Interviewer: How does an antibody cover exposed hydrophobic side chains while satisfying the acidic groups beside them? That is the problem at this site on an Hpt domain-containing protein from Agathobacter.

The target sequence is: MNEIERLREKGCHVDEAIARCGGDDAFYLELVQLALAKERYEGIKLLLETKNYKGAFEAAHALKGVVINLSLTPMEQIAIDMTEKLRPQQPVDLSEDLTALLQWRDSLEACM

The starting antibody Fv is: VH: QVQLVQSGAEVKKPGSSVKVSCKASGYTYDNYRIHWVRQAPGQGLEWIGYIKTGTGEAEYNQNFKDKATITADESTNTAYMELSSLRSEDTAFYFCARMTQISSYWGQGTTVTVSS VL: DIQLTQSPSSLSASVGDRVTMSCKSSQSVYDETFGKNLLAWYQQKPGKAPKLLIYWASTLQSGVPSRFSGSGSGTDFTLTISSLQPEDIATYYCHQQYSGVTFGGGTKLEIK

A model of the two together, with the target as the first chain:
Amino acid sequence: MNEIERLREKGCHVDEAIARCGGDDAFYLELVQLALAKERYEGIKLLLETKNYKGAFEAAHALKGVVINLSLTPMEQIAIDMTEKLRPQQPVDLSEDLTALLQWRDSLEACM
Amino acid sequence: QVQLVQSGAEVKKPGSSVKVSCKASGYTYDNYRIHWVRQAPGQGLEWIGYIKTGTGEAEYNQNFKDKATITADESTNTAYMELSSLRSEDTAFYFCARMTQISSYWGQGTTVTVSS
Amino acid sequence: DIQLTQSPSSLSASVGDRVTMSCKSSQSVYDETFGKNLLAWYQQKPGKAPKLLIYWASTLQSGVPSRFSGSGSGTDFTLTISSLQPEDIATYYCHQQYSGVTFGGGTKLEIK
Repeated sequence: MNEIERLREKGCHVDEAIARCGGDDAFYLELVQLALAKERYEGIKLLLETKNYKGAFEAAHALKGVVINLSLTPMEQIAIDMTEKLRPQQPVDLSEDLTALLQWRDSLEACM
Repeated sequence: QVQLVQSGAEVKKPGSSVKVSCKASGYTYDNYRIHWVRQAPGQGLEWIGYIKTGTGEAEYNQNFKDKATITADESTNTAYMELSSLRSEDTAFYFCARMTQISSYWGQGTTVTVSS
Repeated sequence: DIQLTQSPSSLSASVGDRVTMSCKSSQSVYDETFGKNLLAWYQQKPGKAPKLLIYWASTLQSGVPSRFSGSGSGTDFTLTISSLQPEDIATYYCHQQYSGVTFGGGTKLEIK
């Protein structure tokens, strides 16, 4: 079972995203690897820990765009919810959201 | 690692045809694009076309639609480009490449010489 | 399809010089889905296959020296070498896959 099939089994709507990538599975997988890079998620975690809610909102909003465009479906609602909770740019508890997000990131990275 | 290895140099007479192969290794998935690029002596890079290896669908530069035929054999991970009705101006280096927006892997190039 | 026009066609400079070259596209290569200008720069040395230097207009490929940089947006793009080195003797091509697949005509760089 290849990477595309493993992502599909996890609930990602990969066919939609591959179509946006011109039907190029290899290119799609390159973009998924960039989107799942641990540094991105550790960066969001650090922004929240240092109470930089403006930066956290901007990072969550960017992540939402990326996960939707790549059809990383299990992460989409989590990223949307985080973005909306951060939109006021004021203190908010995102510990459950971040835990779920990191768990899905790890699960999808394992498909790679 | 992704590697592309092309078939060897060809010397052909005008009016004949040639088929260049490009064998890919290091891929674990079925569908990717192999591009073909021409470079005549002292000239720039000229895109010929690509094939989606999983579907066999090919796209061509309009200037090459009547010259080149691109095919692929999934069982051997090999793409082919056939040039027909060869003329002296078809003398060039021919490269295969796996080019995405963010990465590229190139074959070593194949010289095709067309002379009487 | 998108035409790419490079200028100058050839360029001669001394070691240590700052070198710039231009690529103009006949229409925008900005892709809203990726949020990127889909313009790449390739370096080709004599007898060798082209090497990807820069993708998405300004992102350096891994292993490319930091003296290389790309800039521009929409239709106007620039490749810059901040301090020319002897090994930078090459022809440089811009390339796009946003609409069709095209290379620019190239800029041949020589050292005085």

Designer: Everything here comes from computed structures, and the binding effects are estimates that no experiment has checked. Numbering runs sequentially along each chain. HC and LC mark the antibody's heavy and light chains, and unprefixed residues are the target's.

Initially, CDR-H1 lies along the loop from G22 to D24 and the start of the next helix. CDR-H3 meets F27 and E30, while light-chain aromatics cover F27, L31 and L34.

Interviewer: Is HC Y32F + HC R33S + LC F34L predicted to improve on the starting design?

Designer: No, it is a large step backward, with no reliable binding arrangement. In the parent, HC Y32 grazes D24 and A26, HC R33 hydrogen-bonds to the G22 backbone, and LC F34 rests against F27 and L31. All three side chains shrink, and the blame cannot be divided.

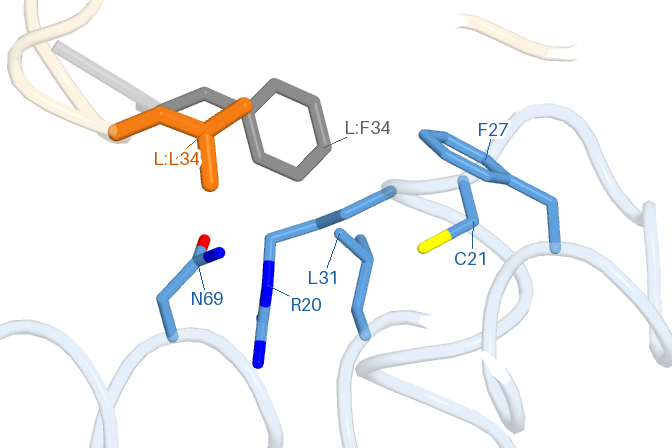
LC F34L near target F27 and L31, with the old side chain gray, the new one orange and target residues blue. Only one of the repeated predictions is pictured each time, with dashes for its possible hydrogen bonds; a bond that most other predictions lack is treated as absent in the text.

Interviewer: Would you label HC T100I a gain, a loss or neutral?

Designer: A large predicted loss, leaving no dependable pose. This CDR-H3 threonine packs against F27 and E30 and hydrogen-bonds to E30. Isoleucine keeps the branching but lacks the hydroxyl, so it probably crowds a carboxylate that it cannot satisfy.

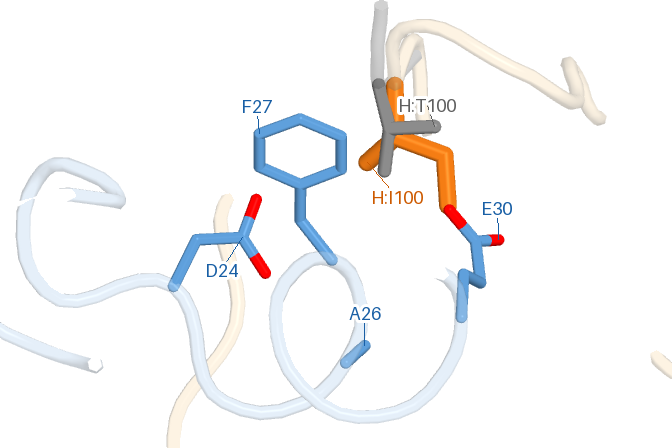
HC T100I laid onto the parent's pose, beside target D24, A26, F27 and E30.

Interviewer: Is HC N31H favourable or unfavourable for binding?

Designer: Neither; it looks neutral in the prediction, so the parent stays. The CDR-H1 asparagine bonds to the G23 backbone and pairs main chain to main chain with D25. Histidine instead bonds to E3 and contacts N2, I4 and L29. HC Y29 loses its packing, and HC R98 switches its salt bridge from D24 to E30. The exchanges seem to cancel.

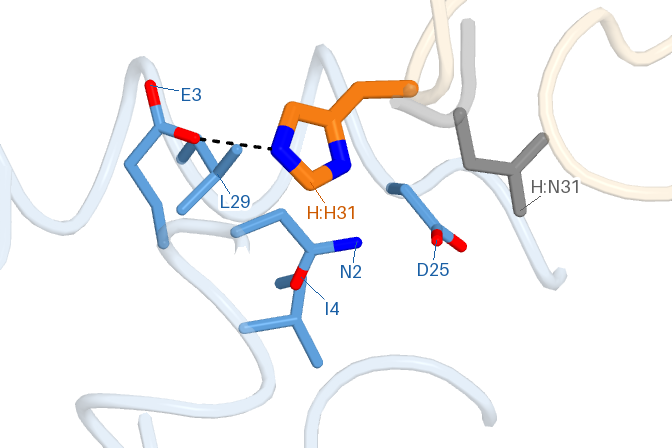
HC N31H near target N2, E3, I4, D25 and L29, with the old binder laid onto the new pose.

Interviewer: Does HC R33K + HC I102L + LC N37D reduce binding?

Designer: No, predicted binding increases, and this becomes the parent. Lysine gives up the arginine's bond to G22 and only brushes D24. The CDR-H3 leucine adds L31 to isoleucine's contacts with F27, E30 and L34. LC position 37 has no persistent contact in either form. Elsewhere, CDR-H1 engages D25 more, while the HC R98 bridge to D24 and an LC T33 bond to N69 disappear. No single replacement can take the credit.

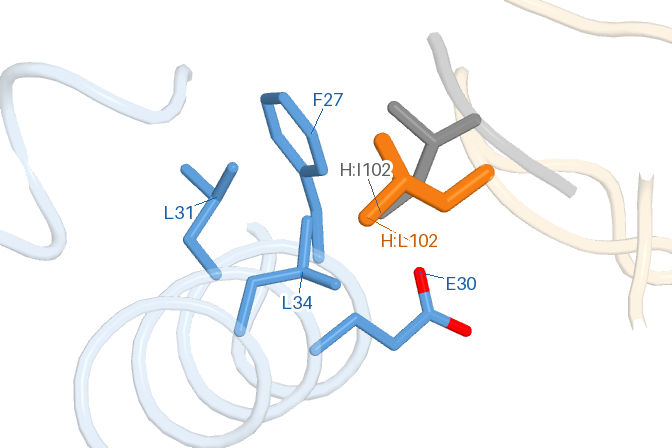
HC I102L among target F27, E30, L31 and L34.

Interviewer: Is HC T28H + HC Y32F + HC L102Y expected to beat this parent?

Designer: No, it falls far behind, and the model cannot place it reliably. The replacements remove the threonine that bonds to E3, strip a hydroxyl near D24 and A26, and put a bulky ring where leucine meets F27, E30, L31 and L34. Any of these could be responsible.

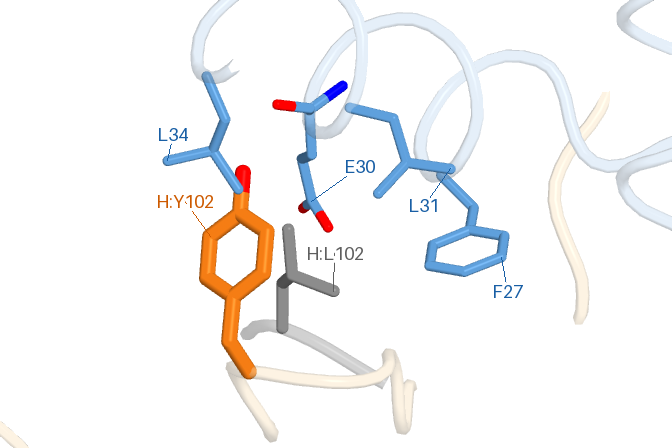
HC L102Y beside target F27, E30, L31 and L34.

Interviewer: Gain, loss or neutral for HC N31V?

Designer: A predicted loss. Valine packs against N2, D25, A26 and L29, but the asparagine's hydrogen bonds to D25 vanish, and HC Y29 loses its packing. A new salt bridge from HC K33 to D24 does not make up for that. Unlike histidine, valine offers no substitute hydrogen bond, which may explain the difference.

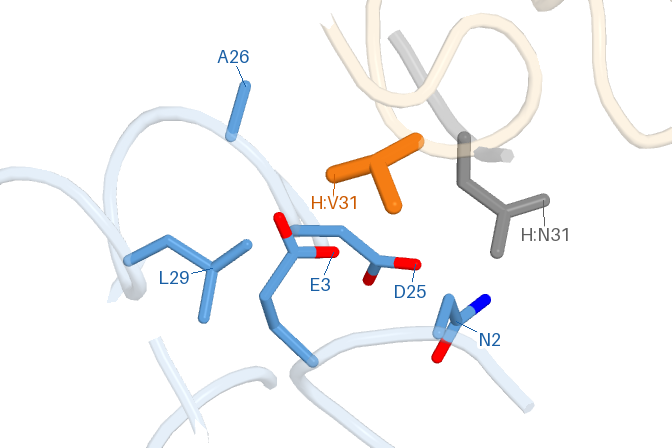
HC N31V near target N2, D25, A26 and L29, with the old binder laid onto the new pose.

Interviewer: Is HC Y29F favourable or unfavourable?

Designer: Strongly unfavourable in the model, which finds no convincing pose. The CDR-H1 tyrosine lies against D25, A26 and L29. Only its hydroxyl is removed, and that group has no evident bond to the target, so the contacts do not explain the result.

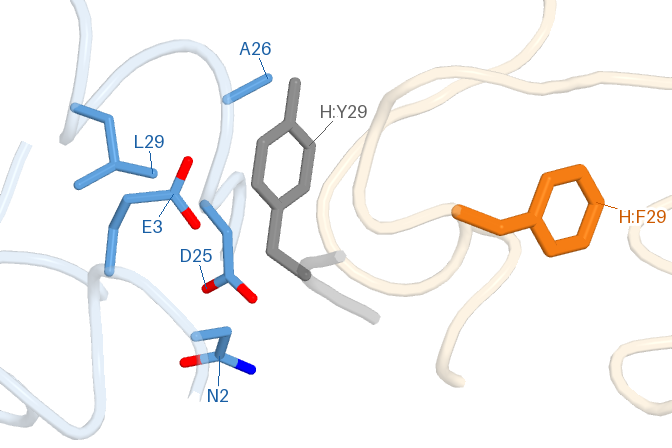
HC Y29F laid onto the parent's pose, near target D25, A26 and L29.

Interviewer: Does HC L102I weaken binding?

Designer: No, it is predicted to strengthen it, and we carry it forward. Isoleucine keeps F27, E30 and L34 but drops L31, so touching more residues is not automatically better. Its branching may suit the loop, though the contacts do not show why. Since this restores the original residue, the earlier gain appears to come from HC R33K, LC N37D or both.

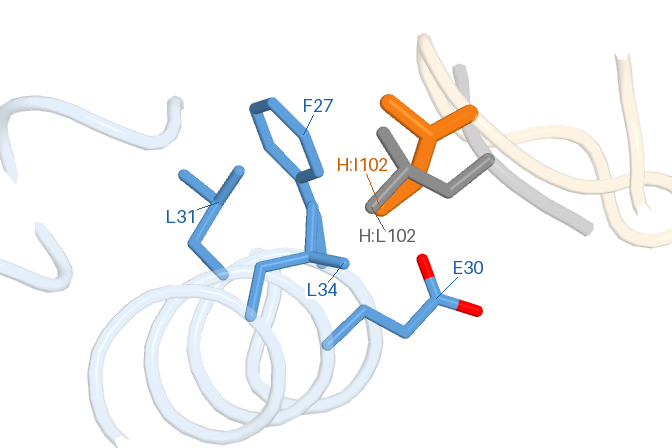
HC L102I among target F27, E30, L31 and L34.

Interviewer: Is LC F34L alone a predicted improvement on the parent?

Designer: No, a step backward. The CDR-L1 phenylalanine reaches F27 and L31, whereas leucine makes no lasting contact. Being hydrophobic is apparently not enough here without the ring's reach and broad face.

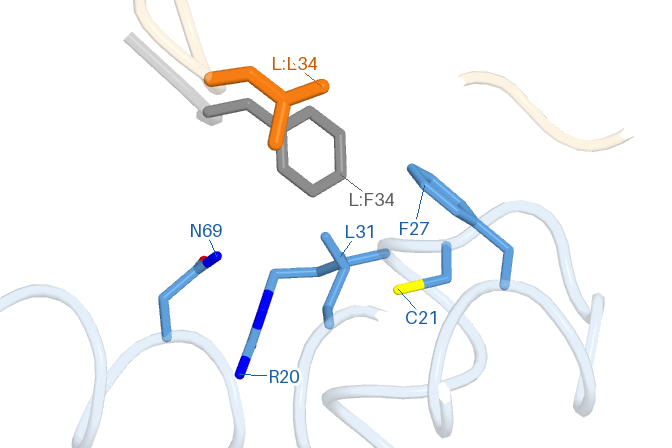
LC F34L near target R20, C21, F27, L31 and N69.

Interviewer: How would you label HC Y29S?

Designer: As a computed loss. Tyrosine's packing against D25, A26 and L29 dwindles to a glancing touch on D25 and A26. HC Y27 picks up A26, HC R98 moves from E30 to D24, and HC I102 trades F27 for L31. Serine probably offers too little nonpolar surface for this spot.

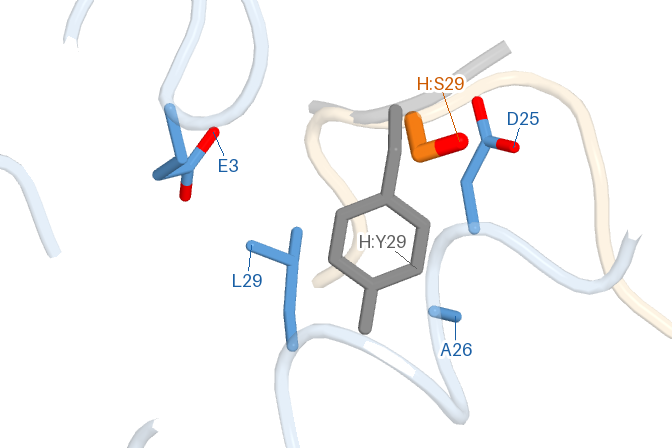
HC Y29S near target E3, D25, A26 and L29.

Interviewer: Is HC N31F + HC S103D + LC W56S favourable or unfavourable?

Designer: Very unfavourable by prediction, with no trustworthy pose. A large ring replaces the asparagine paired with D25. Aspartate replaces a serine bonded to E30, potentially setting like charges together. The CDR-L2 tryptophan covering L31 and L34 is also gone. Each is a plausible cause, but none is isolated.

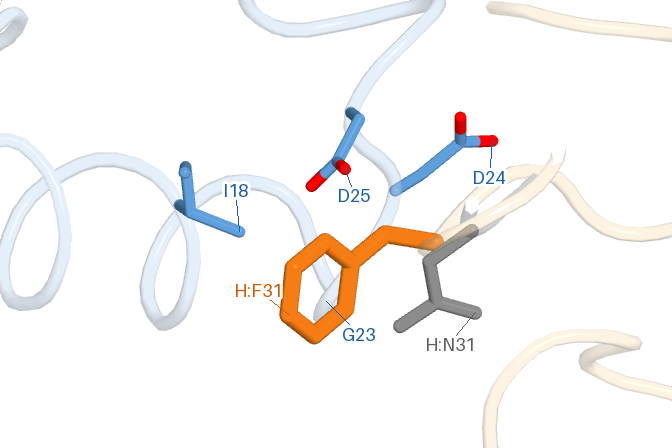
HC N31F laid onto the parent's pose, near target G23, D24 and D25.

Interviewer: Does HC K33N reduce binding?

Designer: Yes, sharply in the prediction, and no pose is credible. The lysine only skims G22 and D24, so direct contact explains little. Its positive charge may matter near this acidic loop, a property that the original arginine shares and asparagine lacks.

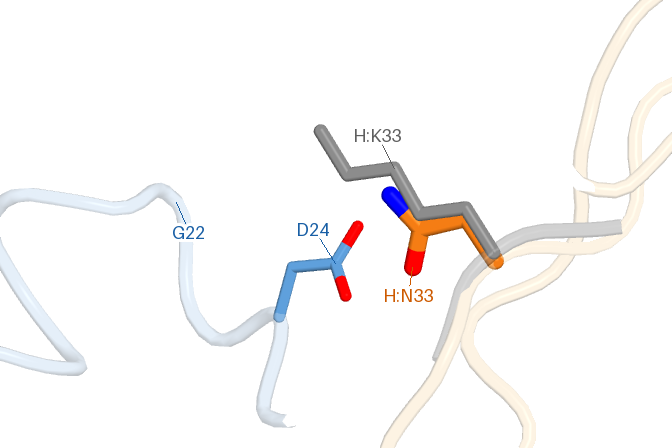
HC K33N laid onto the parent's pose, beside target G22 and D24.

Interviewer: Is HC T100Y expected to improve on the parent?

Designer: No, it is far worse. Tyrosine keeps the packing against A26, F27 and E30, but hydrogen-bonds to D24 instead of E30. Neighbouring backbone groups pick up E30, yet HC R98 loses its bridge there, HC T28 loses E3 and HC I102 loses F27. Together with the isoleucine result, this suggests a need for a small side chain whose hydroxyl reaches E30.

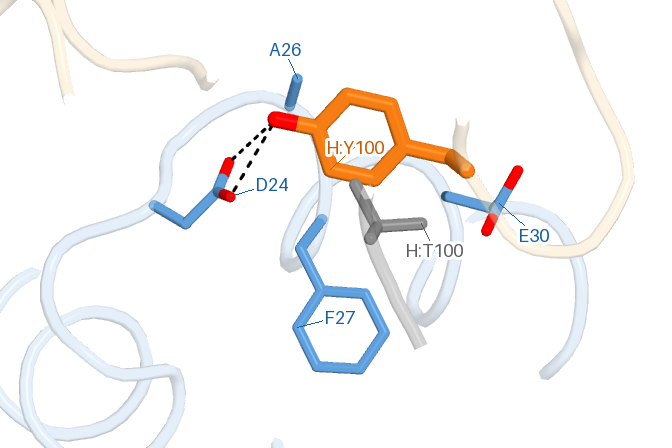
HC T100Y among target D24, A26, F27 and E30.

Interviewer: Is HC N31Q + HC Y32M + HC K33Y a gain, a loss or neutral?

Designer: A large modelled loss. Glutamine loses the backbone pairing with D25 and only skirts the loop. Methionine, like the tyrosine it replaces, hardly meets D24 and A26. The new tyrosine packs against D24 and bonds to the G22 backbone, while HC K52 loses its own bond there. The lost pairing and charge are both suspects, but cannot be separated.

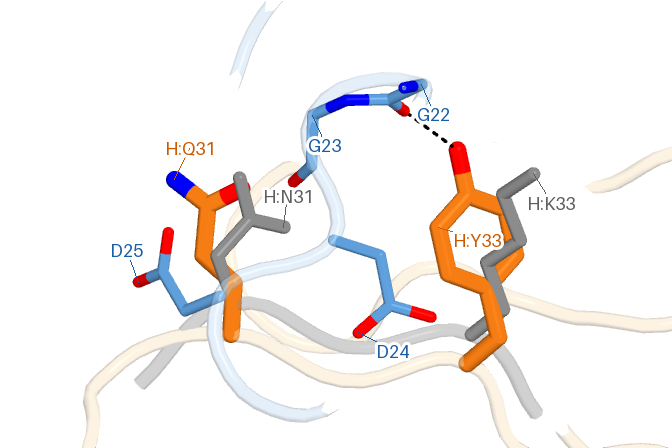
HC N31Q and HC K33Y beside target G22, G23, D24 and D25.

Interviewer: Is HC Y29V favourable or unfavourable?

Designer: Favourable in the prediction, making it the new parent. Valine keeps D25 and A26 and exchanges L29 for N2. HC Y27 gains A26, the HC K33 backbone bonds to D24, and HC R98 shifts from E30 to D24, although HC I102 loses F27. Serine produces several of the same shifts yet fares worse, so compact nonpolar packing may be the advantage. Valine also lacks a hydroxyl, which leaves the phenylalanine result unexplained.

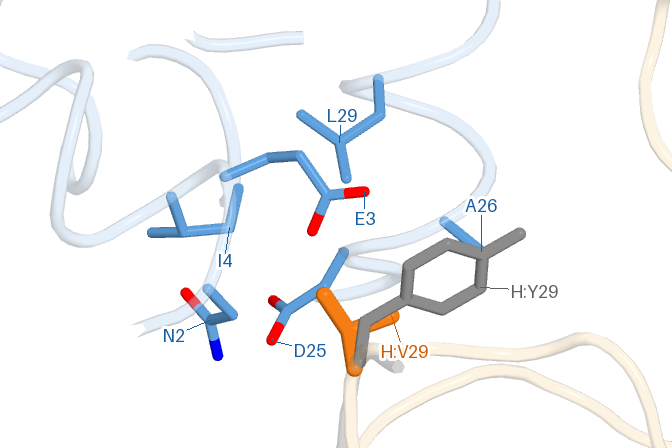
HC Y29V near target N2, D25, A26 and L29.

Interviewer: Does HC N31P reduce binding?

Designer: Yes, the model expects weaker binding. Proline makes backbone bonds with D25 and A26 and packs against D25, but asparagine's bond to G23 is lost. Like valine at this position, it has no polar side chain to compensate, and its ring may also constrain the loop.

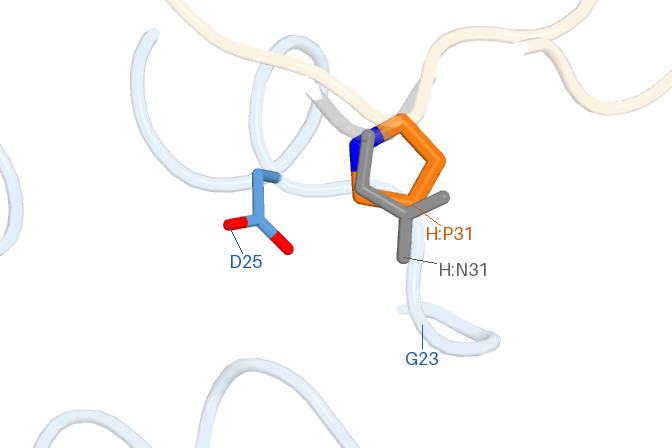
HC N31P beside target G23 and D25.

Interviewer: Is LC E32D a predicted improvement?

Designer: No, it is roughly equal, and the parent stays. Neither acidic side chain holds a steady contact from this CDR-L1 position, so shortening it while keeping the charge plausibly changes little.

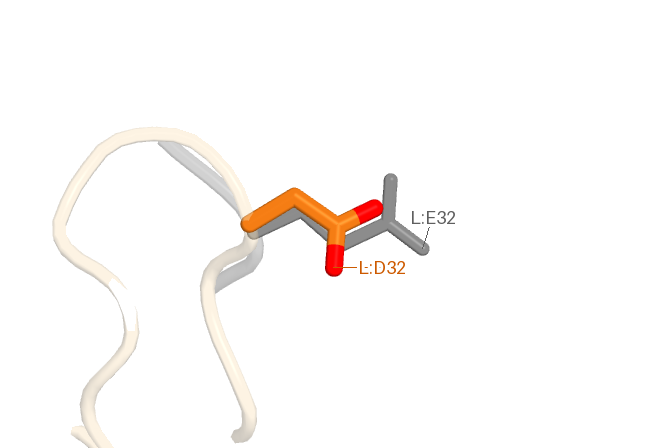
LC E32D, with no target residue close enough to be drawn.

Interviewer: Which design is best overall?

Designer: The one carrying HC Y29V + HC R33K + LC N37D. It is predicted to bind far better than the start, with a well-defined modelled interface.

Its sequence is: VH: QVQLVQSGAEVKKPGSSVKVSCKASGYTVDNYKIHWVRQAPGQGLEWIGYIKTGTGEAEYNQNFKDKATITADESTNTAYMELSSLRSEDTAFYFCARMTQISSYWGQGTTVTVSS VL: DIQLTQSPSSLSASVGDRVTMSCKSSQSVYDETFGKDLLAWYQQKPGKAPKLLIYWASTLQSGVPSRFSGSGSGTDFTLTISSLQPEDIATYYCHQQYSGVTFGGGTKLEIK

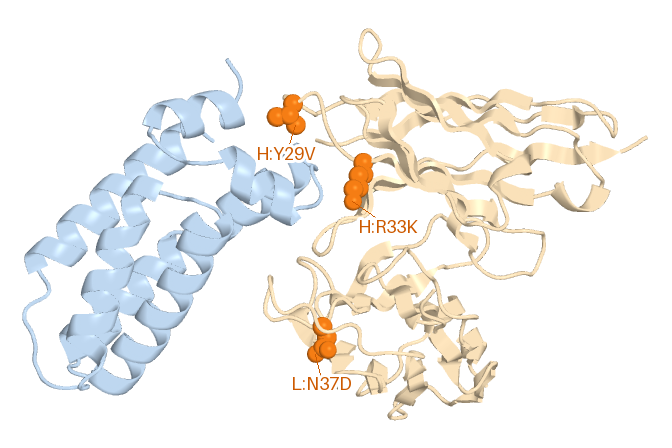
The final complex, with the target pale blue, the binder pale orange and the side chains that differ from the start as orange spheres.

Interviewer: What does this target want from a binder?

Designer: Around the glycine loop and its acidic neighbours, the predictions favour compact valine at HC 29, a hydrogen-bonding asparagine or perhaps histidine at HC 31, and a positive side chain at HC 33. HC T28 bonds to E3, HC K52 to G22 and HC R98 to D24, though none is tested alone.

Along the helix, they favour small hydroxyl-bearing threonine at HC 100 facing E30, isoleucine over leucine at HC 102, and an aromatic ring at LC 34. HC S103 also bonds to E30, and LC W56 covers L31 and L34.

They argue against phenylalanine or serine at HC 29, valine or proline at HC 31, asparagine at HC 33, larger side chains at HC 100, and leucine at LC 34. Extra packing is a poor trade in these models when it costs a well-placed hydrogen bond.